Antibody variants against a bacterial epimerase

The target was a bacterial dTDP-4-dehydrorhamnose 3,5-epimerase: MIKGVMLTPLSIVPVPEGDVLHAIRADSPGFRDFGEAYFSTVGHGRVKAWKRHRRMTLNIVVPVGEILFAIHDDREGSVSRGQTQSVILSRDNYRRLTVAPGLWMGFQGLEEGLNLLLNVADLMHDPAEADRLAPEAIAFDWETT

The starting antibody Fv, numbered sequentially along each chain, was: VH: QVQLQESGPGLVKPSETLSLTCTVSGFSVSKYFLHWVRQAPGKGLEWLGVIDYLRKTYYNTPFTSRLTISVDTSKNQFSLKLSSVTAADTAVYYCARNVRRAFDHWGQGTLVTVSS VL: EIVLTQSPDFQSVTPKEKVTITCRASQSINILLHWYQQKPDQSPKLLIKHASMLESGIPSRFSGSGSGTDFTLTINSLEAEDAATYYCQQSYIYPYTFGQGTKLEIK

Computed backbone of the complex, before any changes:
């Protein structure tokens, strides 16, 4: 298990006019503070990788489509150093993914239609606190289309 | 057609090194995650380890000091060496390709017996 | 290490019956659970990946479901050729692990 990765089950409340998909509360596991929230999309088969936040905690839900997340731990001194972990999120597998600072993350859209994530971060965006690597710099077997 | 085939000695003496080669066709060893899995007679499947296409390895905990997995790109082969074997290492050894986190193709398996 | 526990260990079944095999993980593995069939003296064969995705060439009488810790393999209208040992396997994190196996025999 990669230390700092958490999956929290989420509720979908059925309503005849349209369901309510819960995301995050101030007392939720993995919530630290509110800095910003944004949506990100990823096309079918497309990959956005790799990004590492030095200080930011991510809380991610996927209310539309299906997205594969890859998380890689190369942190100095970590008990899970060298591990890579896969997480698939969708409305049918509805959970919040929490990712601690220092972990590499990438993701790939799996649905042919819209793949949409919401990220609720504990810090505002700061380009100086994030690192990037090319997708091929960490071995991961992304889905093929 | 994707194929994997294990080869190597069927009998190995205790304390010696078990050495197997997996010869593949229909794909390049340089582009996939390549694994070894074994099965003791009458028992279940046991994952041994993996080598990725960046040549990084991960070995199952009991084998970290004894197991080496390597790739020979020029021969389109990958190999297993297990040192200091005992009777407990008697098993059918499988090489397998992992694609999208599942083992989609397996070799036929080769029985290796550890005996005096 | 993630332990996968299958149930039952063994089942003797009549052709055309519905068979359900369960796999329980010692911790959440999302949907990264796969099912294999192994006939005597043969290598394992992938049936289902990611809990519910039927592998190409596998008969539609096989299906899978589950997420988190509890997973099932279902065989609708069992056929004689389905006599085999079935394994679940997780690929959520290294080391990869297998369930202990479920042996199905046909009456």
């Amino acid at each position: 298990m990669i230390k700092g990765v958490m999956l929290t089950p989420l509720s979908i409340v059925p309503v005849p006019e349209g369901d309510v998909l819960h995301a995050i509360r101030a007392d939720s596991p993995g919530f630290r503070d509110f800095g910003e929230a944004y949506f990100s999309t990823v096309g079918h088969g497309r990959v956005k990788a790799w990004k590492r936040h030095r200080r930011m905690t991510l809380n991610i839900v996927v209310p539309v489509g299906e997205i594969l997340f890859a998380i890689h731990d190369d942190r100095e001194g970590s008990v899970s150093r060298g591990q890579t972990q896969s997480v698939i999120l969708s409305r049918d597998n509805y959970r919040r993914l929490t990712v601690a600072p220092g972990l590499w993350m990438g993701f790939q859209g799996l649905e042919e239609g819209l793949n949409l994530l919401l990220n609720v971060a504990d810090l505002m965006h700061d380009p100086a606190e994030a690192d990037r690597l090319a997708p091929e710099a960490i071995a991961f077997d992304w889905e093929t289309t | 057609q994707v194929q994997l085939q294990e080869s190597g000695p069927g009998l190995v003496k205790p304390s010696e090194t078990l050495s197997l080669t997996c010869t593949v066709s229909g794909f390049s060893v340089s582009k996939y995650f390549l694994h070894w899995v074994r099965q003791a007679p009458g028992k279940g499947l046991e994952w041994l380890g993996v080598i990725d296409y960046l040549r990084k390895t991960y070995y199952n905990t009991p084998f970290t000091s004894r197991l080496t997995i390597s790739v020979d790109t020029s021969k389109n082969q990958f190999s297993l060496k297990l040192s200091s074997v005992t009777a407990a290492d008697t098993a059918v050894y499988y090489c397998a390709r992992n694609v999208r986190r599942a083992f989609d193709h397996w070799g036929q398996g080769t029985l290796v017996t550890v005996s005096s | 290490e993630i332990v996968l526990t299958q149930s039952p260990d063994f089942q003797s079944v009549t052709p055309k019956e519905k068979v359900t095999i369960t796999c329980r993980a010692s911790q959440s593995i999302n949907i990264l659970l796969h099912w294999y069939q192994q006939k005597p003296d043969q290598s394992p064969k992938l049936l289902i990946k990611h809990a519910s995705m039927l592998e190409s060439g596998i008969p539609s009488r096989f299906s899978g479901s589950g997420s988190g810790t509890d997973f099932t393999l279902t065989i609708n209208s069992l056929e004689a050729e389905d006599a085999a040992t079935y394994y679940c396997q997780q690929s959520y994190i290294y080391p990869y692990t297998f369930g202990q196996g479920t042996k199905l025999e046909i009456k």

All structures and changes in binding described here were predicted, not measured.

The first variant combined L:Y92V and L:I93M in CDR-L3 (H: and L: mark the heavy and light chains, and target residues have no prefix). It ranked far lower than the start. Both original residues had rested against M1, with the tyrosine also hydrogen bonding to Q85 and the isoleucine touching Q83. The variant could not be placed reliably, and neither mutation could be blamed alone.

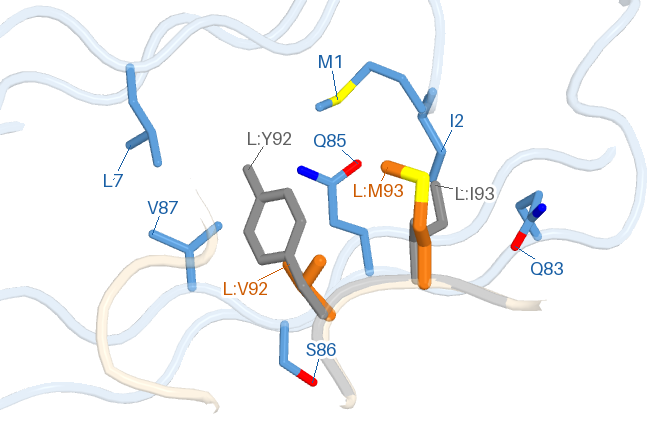
L:Y92V and L:I93M on the earlier pose near M1, Q83 and Q85, with old side chains gray, new ones orange and target residues blue. Throughout, dashed lines are the polar contacts of just the one model drawn; a bond that most other predictions lack is treated as absent in the text.

L:Y92T by itself was expected to reduce affinity. Threonine keeps a hydroxyl but lacks the ring that lay against M1 and Q85. With no dependable structure, the cause stayed uncertain.

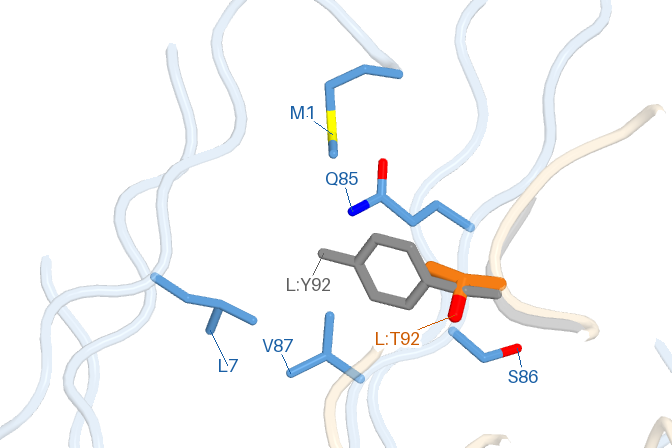
L:Y92T on the earlier pose, beside M1, Q85 and S86.

Pairing H:F33D in CDR-H1 with L:Q27W in CDR-L1 gave a much lower rank. The phenylalanine had covered the target loop at A139, F140 and D141, and the glutamine had touched M1. An aspartate near D141 may have been repelled, but the binding mode was unresolved and the bulky tryptophan could also have contributed.

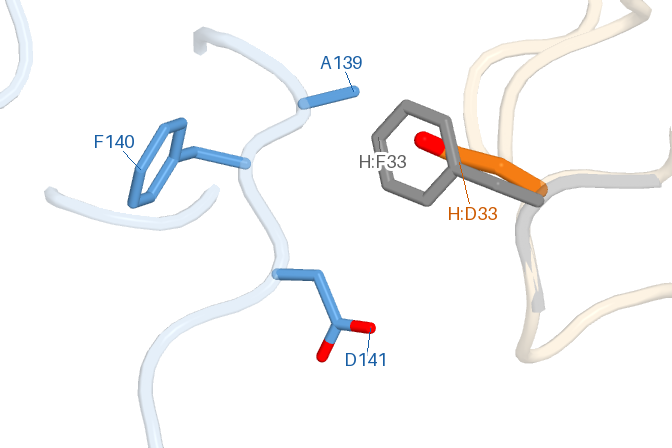
H:F33D on the earlier pose, with A139, F140 and D141.

H:F33V together with H:Y58H in CDR-H2 also ranked far lower. These shortened both the side chain over A139 to D141 and one that hydrogen bonded to Q83. No clear pose emerged to separate their effects, and the start remained the working design.

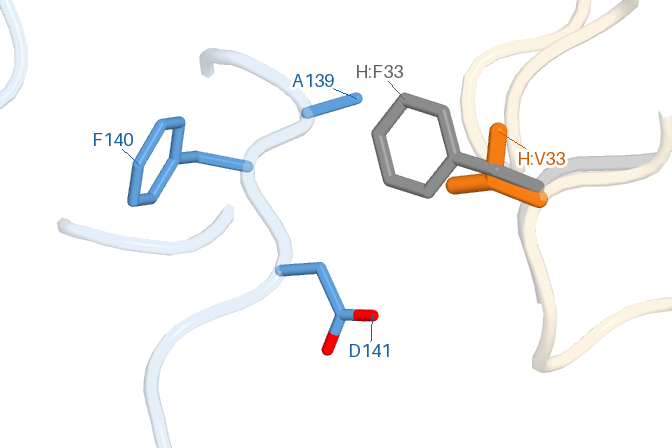
H:F33V overlaid on the earlier pose at A139 to D141.

H:R101L in CDR-H3 was expected to enhance affinity and became part of the working design. The arginine had touched target residue L68, hydrogen bonded to the D141 backbone and formed a salt bridge with E143. Leucine instead bonded to D141 through its own backbone. Elsewhere, H:R100 lost a hydrogen bond to T144, while L:I31 reached N93, L:L32 reached I88 and the framework residue L:S67 bonded to R95. A smaller, neutral side chain may have let the light chain settle closer.

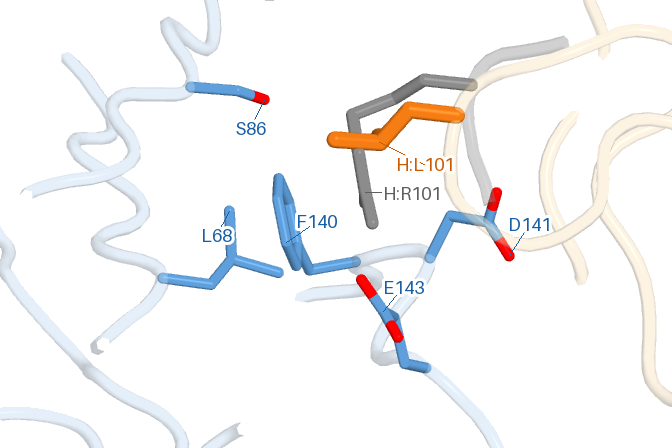
H:R101L among target residues L68, F140, D141 and E143.

L:Y94G in CDR-L3 ranked far lower than this new working design. The tyrosine had leaned on Q83 and bonded to it through the backbone. Glycine removes the side chain and loosens the backbone, so it might have disturbed both contacts, though the variant's position was too uncertain to tell.

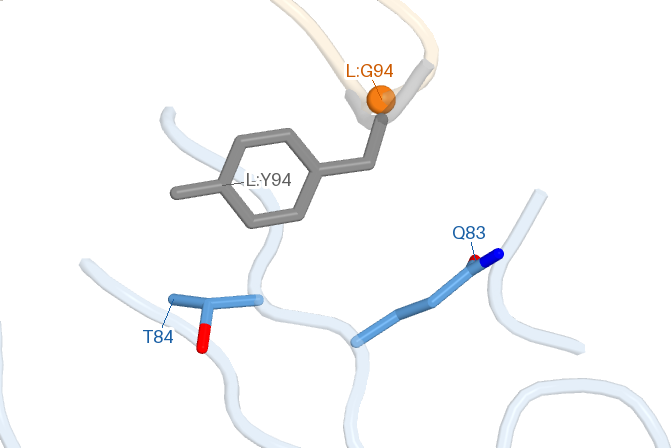
L:Y94G next to Q83 and T84.

In CDR-L1, L:N30D was expected to reduce affinity. Asparagine had touched V87 and hydrogen bonded to the I88 backbone, whereas aspartate lay against P127 in a different binding pose. The two are similar in shape, but aspartate is charged and lacks the amide's hydrogen bond donor, which may have suited this strand poorly.

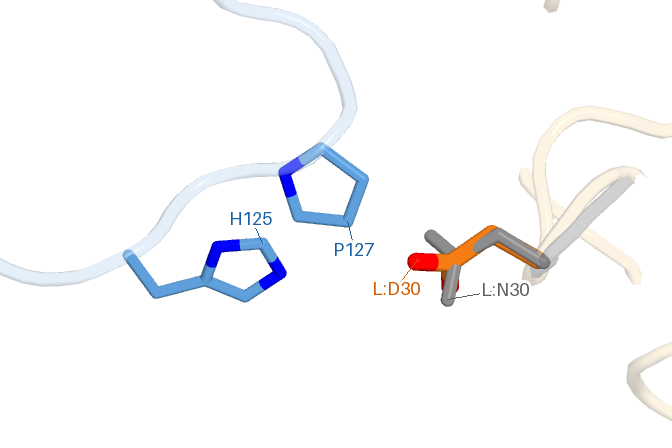
L:N30D near H125 and P127, with the old binder laid onto the new pose.

The next variant, H:L101F, ranked much lower. The leucine had held D141 through a backbone hydrogen bond, and with phenylalanine no reliable complex was predicted. The larger, rigid ring may not have fitted.

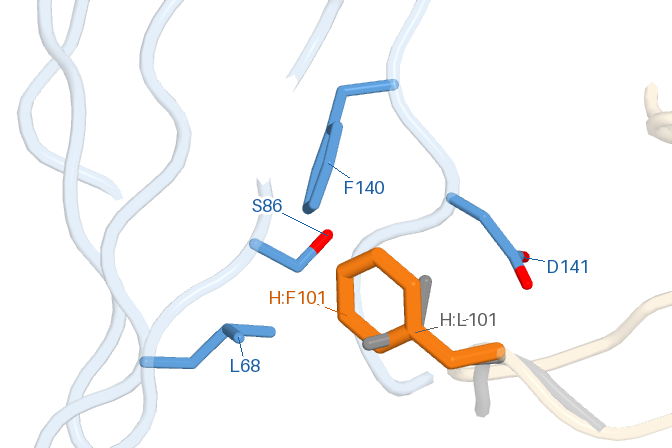
H:L101F on the earlier pose, near S86, F140 and D141.

L:S91Y and L:I93H, both in CDR-L3, were together expected to reduce affinity sharply. The serine had only grazed S86, while the isoleucine had sat against M1, Q83 and Q85. Crowding by tyrosine or a poorer fit of the more polar histidine could explain this, but there was no trustworthy pose to decide between them.

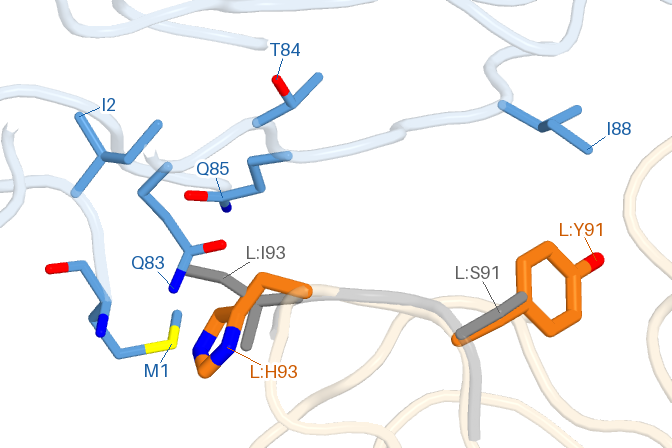
L:S91Y and L:I93H on the earlier pose, with M1, Q83, Q85 and I88.

H:D52E in CDR-H2 ranked far lower. The aspartate had nestled against A139, and the glutamate variant had no settled placement. Since the charge was unchanged, the extra methylene was the likely problem.

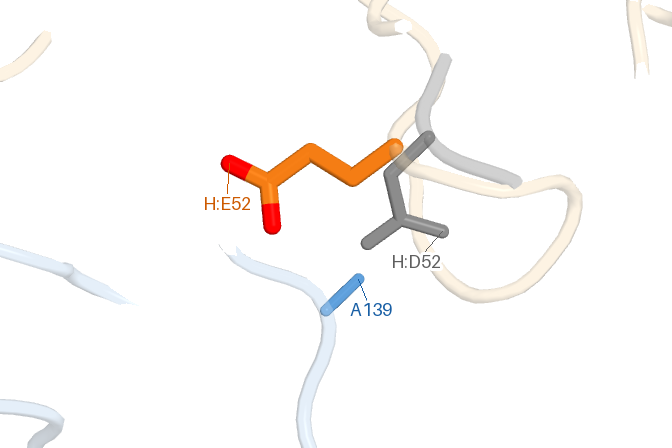
H:D52E on the earlier pose beside A139.

With L:I31N in CDR-L1, predicted affinity fell steeply. Isoleucine had contacted I88 and N93. The new complex was uncertain, but a polar amide is plausibly a poor partner for the hydrophobic I88.

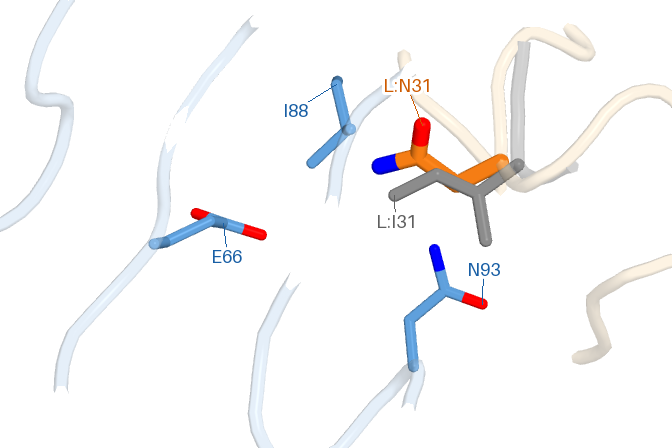
L:I31N on the earlier pose, near E66, I88 and N93.

H:F33I ranked lower. Isoleucine kept the contacts with F140 and D141 but no longer reached A139. The L:S67 bond to R95 and the packing of L:Y94 against Q83 also disappeared. Hydrophobicity alone seemed insufficient here, with the broad ring covering more of the loop. The working design still carried only H:R101L.

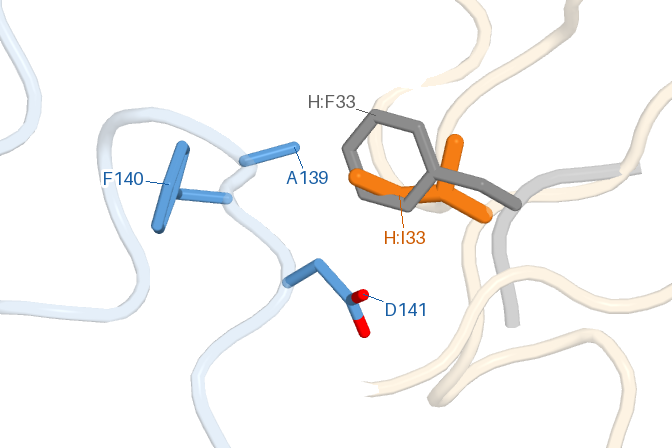
H:F33I with A139, F140 and D141.

H:N98S in CDR-H3 and L:M53K in CDR-L2 came as a pair and were expected to enhance affinity greatly. Both were kept. The asparagine had scarcely reached D141, whereas the smaller serine hydrogen bonded to it. The methionine had lacked a steady partner, whereas lysine formed a salt bridge with E66. In addition, H:V99 met E143, and H:R100 gained a hydrogen bond to Q108 and contact with target residue L110 while losing a bond from its backbone to D141. Each mutation gave an acidic residue a suitable partner, but their separate contributions were unknown.

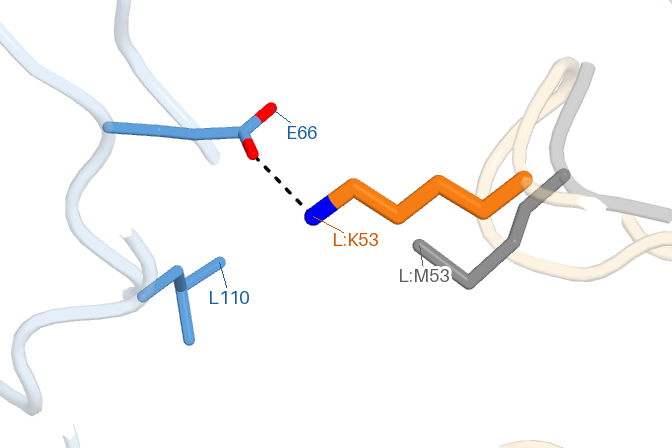
L:M53K with target residues E66 and L110.

L:Y92V, now made alone, ranked higher and joined the working design. Valine kept the contact with M1 and the backbone-to-backbone hydrogen bond with S86, while giving up the tyrosine's contacts with target residues L7 and Q85. Those losses did not explain the gain, though valine's preference for an extended backbone might have helped. The similarly branched threonine had ranked lower in the starting design, as had valine alongside L:I93M, so side-chain polarity and the surrounding sequence may both have mattered.

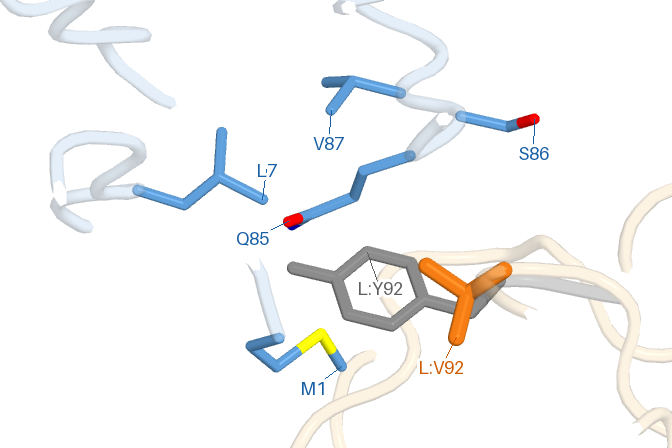
L:Y92V among target residues M1, L7, Q85 and S86.

L:Q27K left predicted affinity about the same and was not kept. Glutamine had touched M1, while lysine found no lasting partner, suggesting that this contact contributed little.

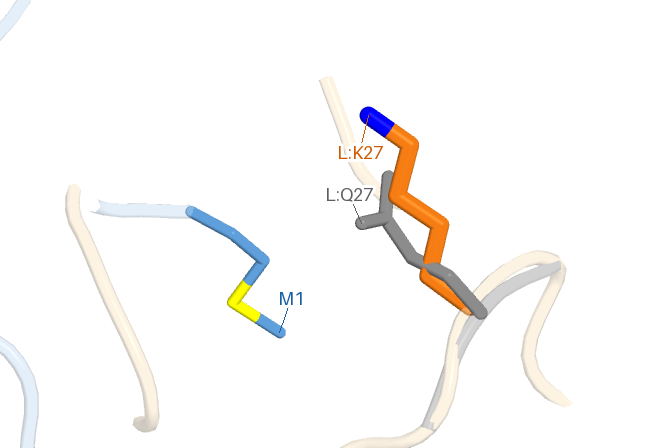
L:Q27K beside M1.

H:R100I in CDR-H3 ranked far lower. The arginine had formed a salt bridge with E143, hydrogen bonded to Q108, lain against target residue L110 and paired backbones with D141. Isoleucine, shorter and uncharged, made no steady contact. H:V99 also lost E143 and H:Y58 lost Q83, suggesting that the arginine helped position the wider interface.

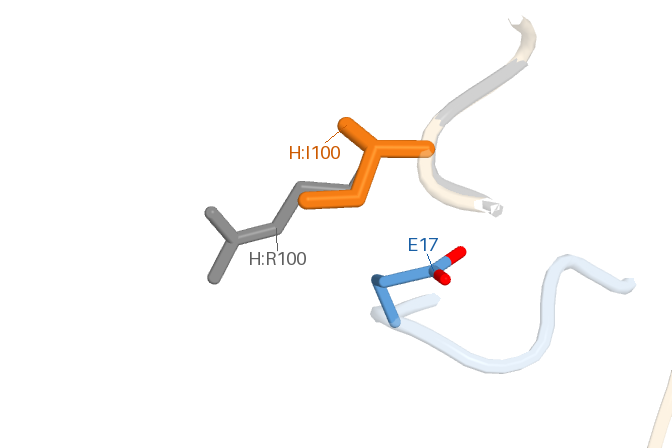
H:R100I and E17, with the old binder laid onto the new pose.

H:L101K was expected to reduce affinity substantially. Lysine retained the leucine's contact with F140 and its backbone bond to D141, and also reached S86, so lost contacts were not the explanation. Burying a charge beside F140 may have been costly, which would fit leucine also outranking arginine here.

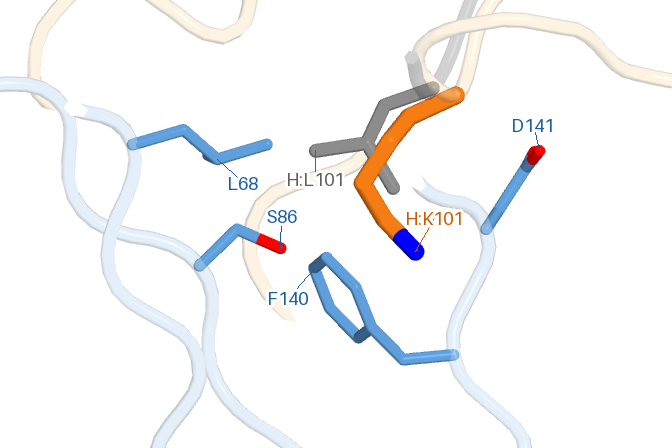
H:L101K among target residues L68, S86, F140 and D141.

The best design overall carried H:N98S, H:R101L, L:M53K and L:Y92V. It ranked far higher than the start and had a confidently predicted interface. Its sequence was: VH: QVQLQESGPGLVKPSETLSLTCTVSGFSVSKYFLHWVRQAPGKGLEWLGVIDYLRKTYYNTPFTSRLTISVDTSKNQFSLKLSSVTAADTAVYYCARSVRLAFDHWGQGTLVTVSS VL: EIVLTQSPDFQSVTPKEKVTITCRASQSINILLHWYQQKPDQSPKLLIKHASKLESGIPSRFSGSGSGTDFTLTINSLEAEDAATYYCQQSVIYPYTFGQGTKLEIK

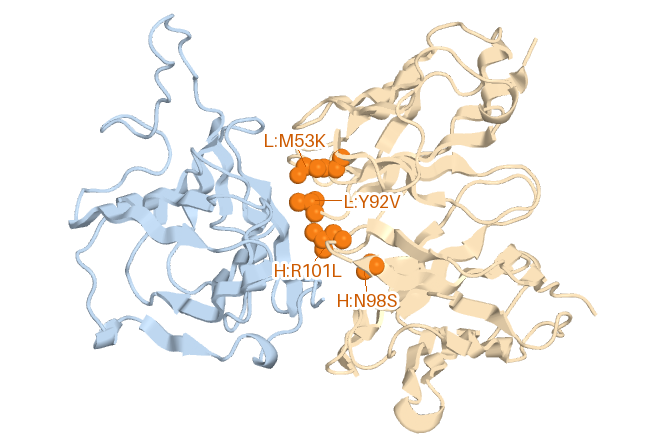
The final complex, with the target pale blue, the binder pale orange and side chains that differ from the start as orange spheres.

On the heavy chain, the predictions favored a close fit to the target loop from I138 to E143. That meant an aromatic ring at H:F33, the short acid at H:D52, an arginine at H:R100 reaching E143 and Q108, and a medium-sized, neutral side chain at H:L101 beside F140. A small hydrogen bond donor at H:S98 facing D141 was favored jointly with a positive charge at L:K53 facing E66.

On the light chain, they favored following the strand from Q83 to I88 with hydrogen bonds involving the backbone, made by L:N30, L:V92 and L:Y94. The preferred side chains were a neutral amide at L:N30, a hydrophobic one at L:I31, tyrosine at L:Y94 and, with the other mutations present, a compact nonpolar one at L:V92. The changes to avoid were positive charge or a bulky ring at H:L101, extra length at H:D52, loss of the H:F33 ring or the H:R100 arginine, an acid at L:N30, a polar replacement for L:I31 and glycine at L:Y94.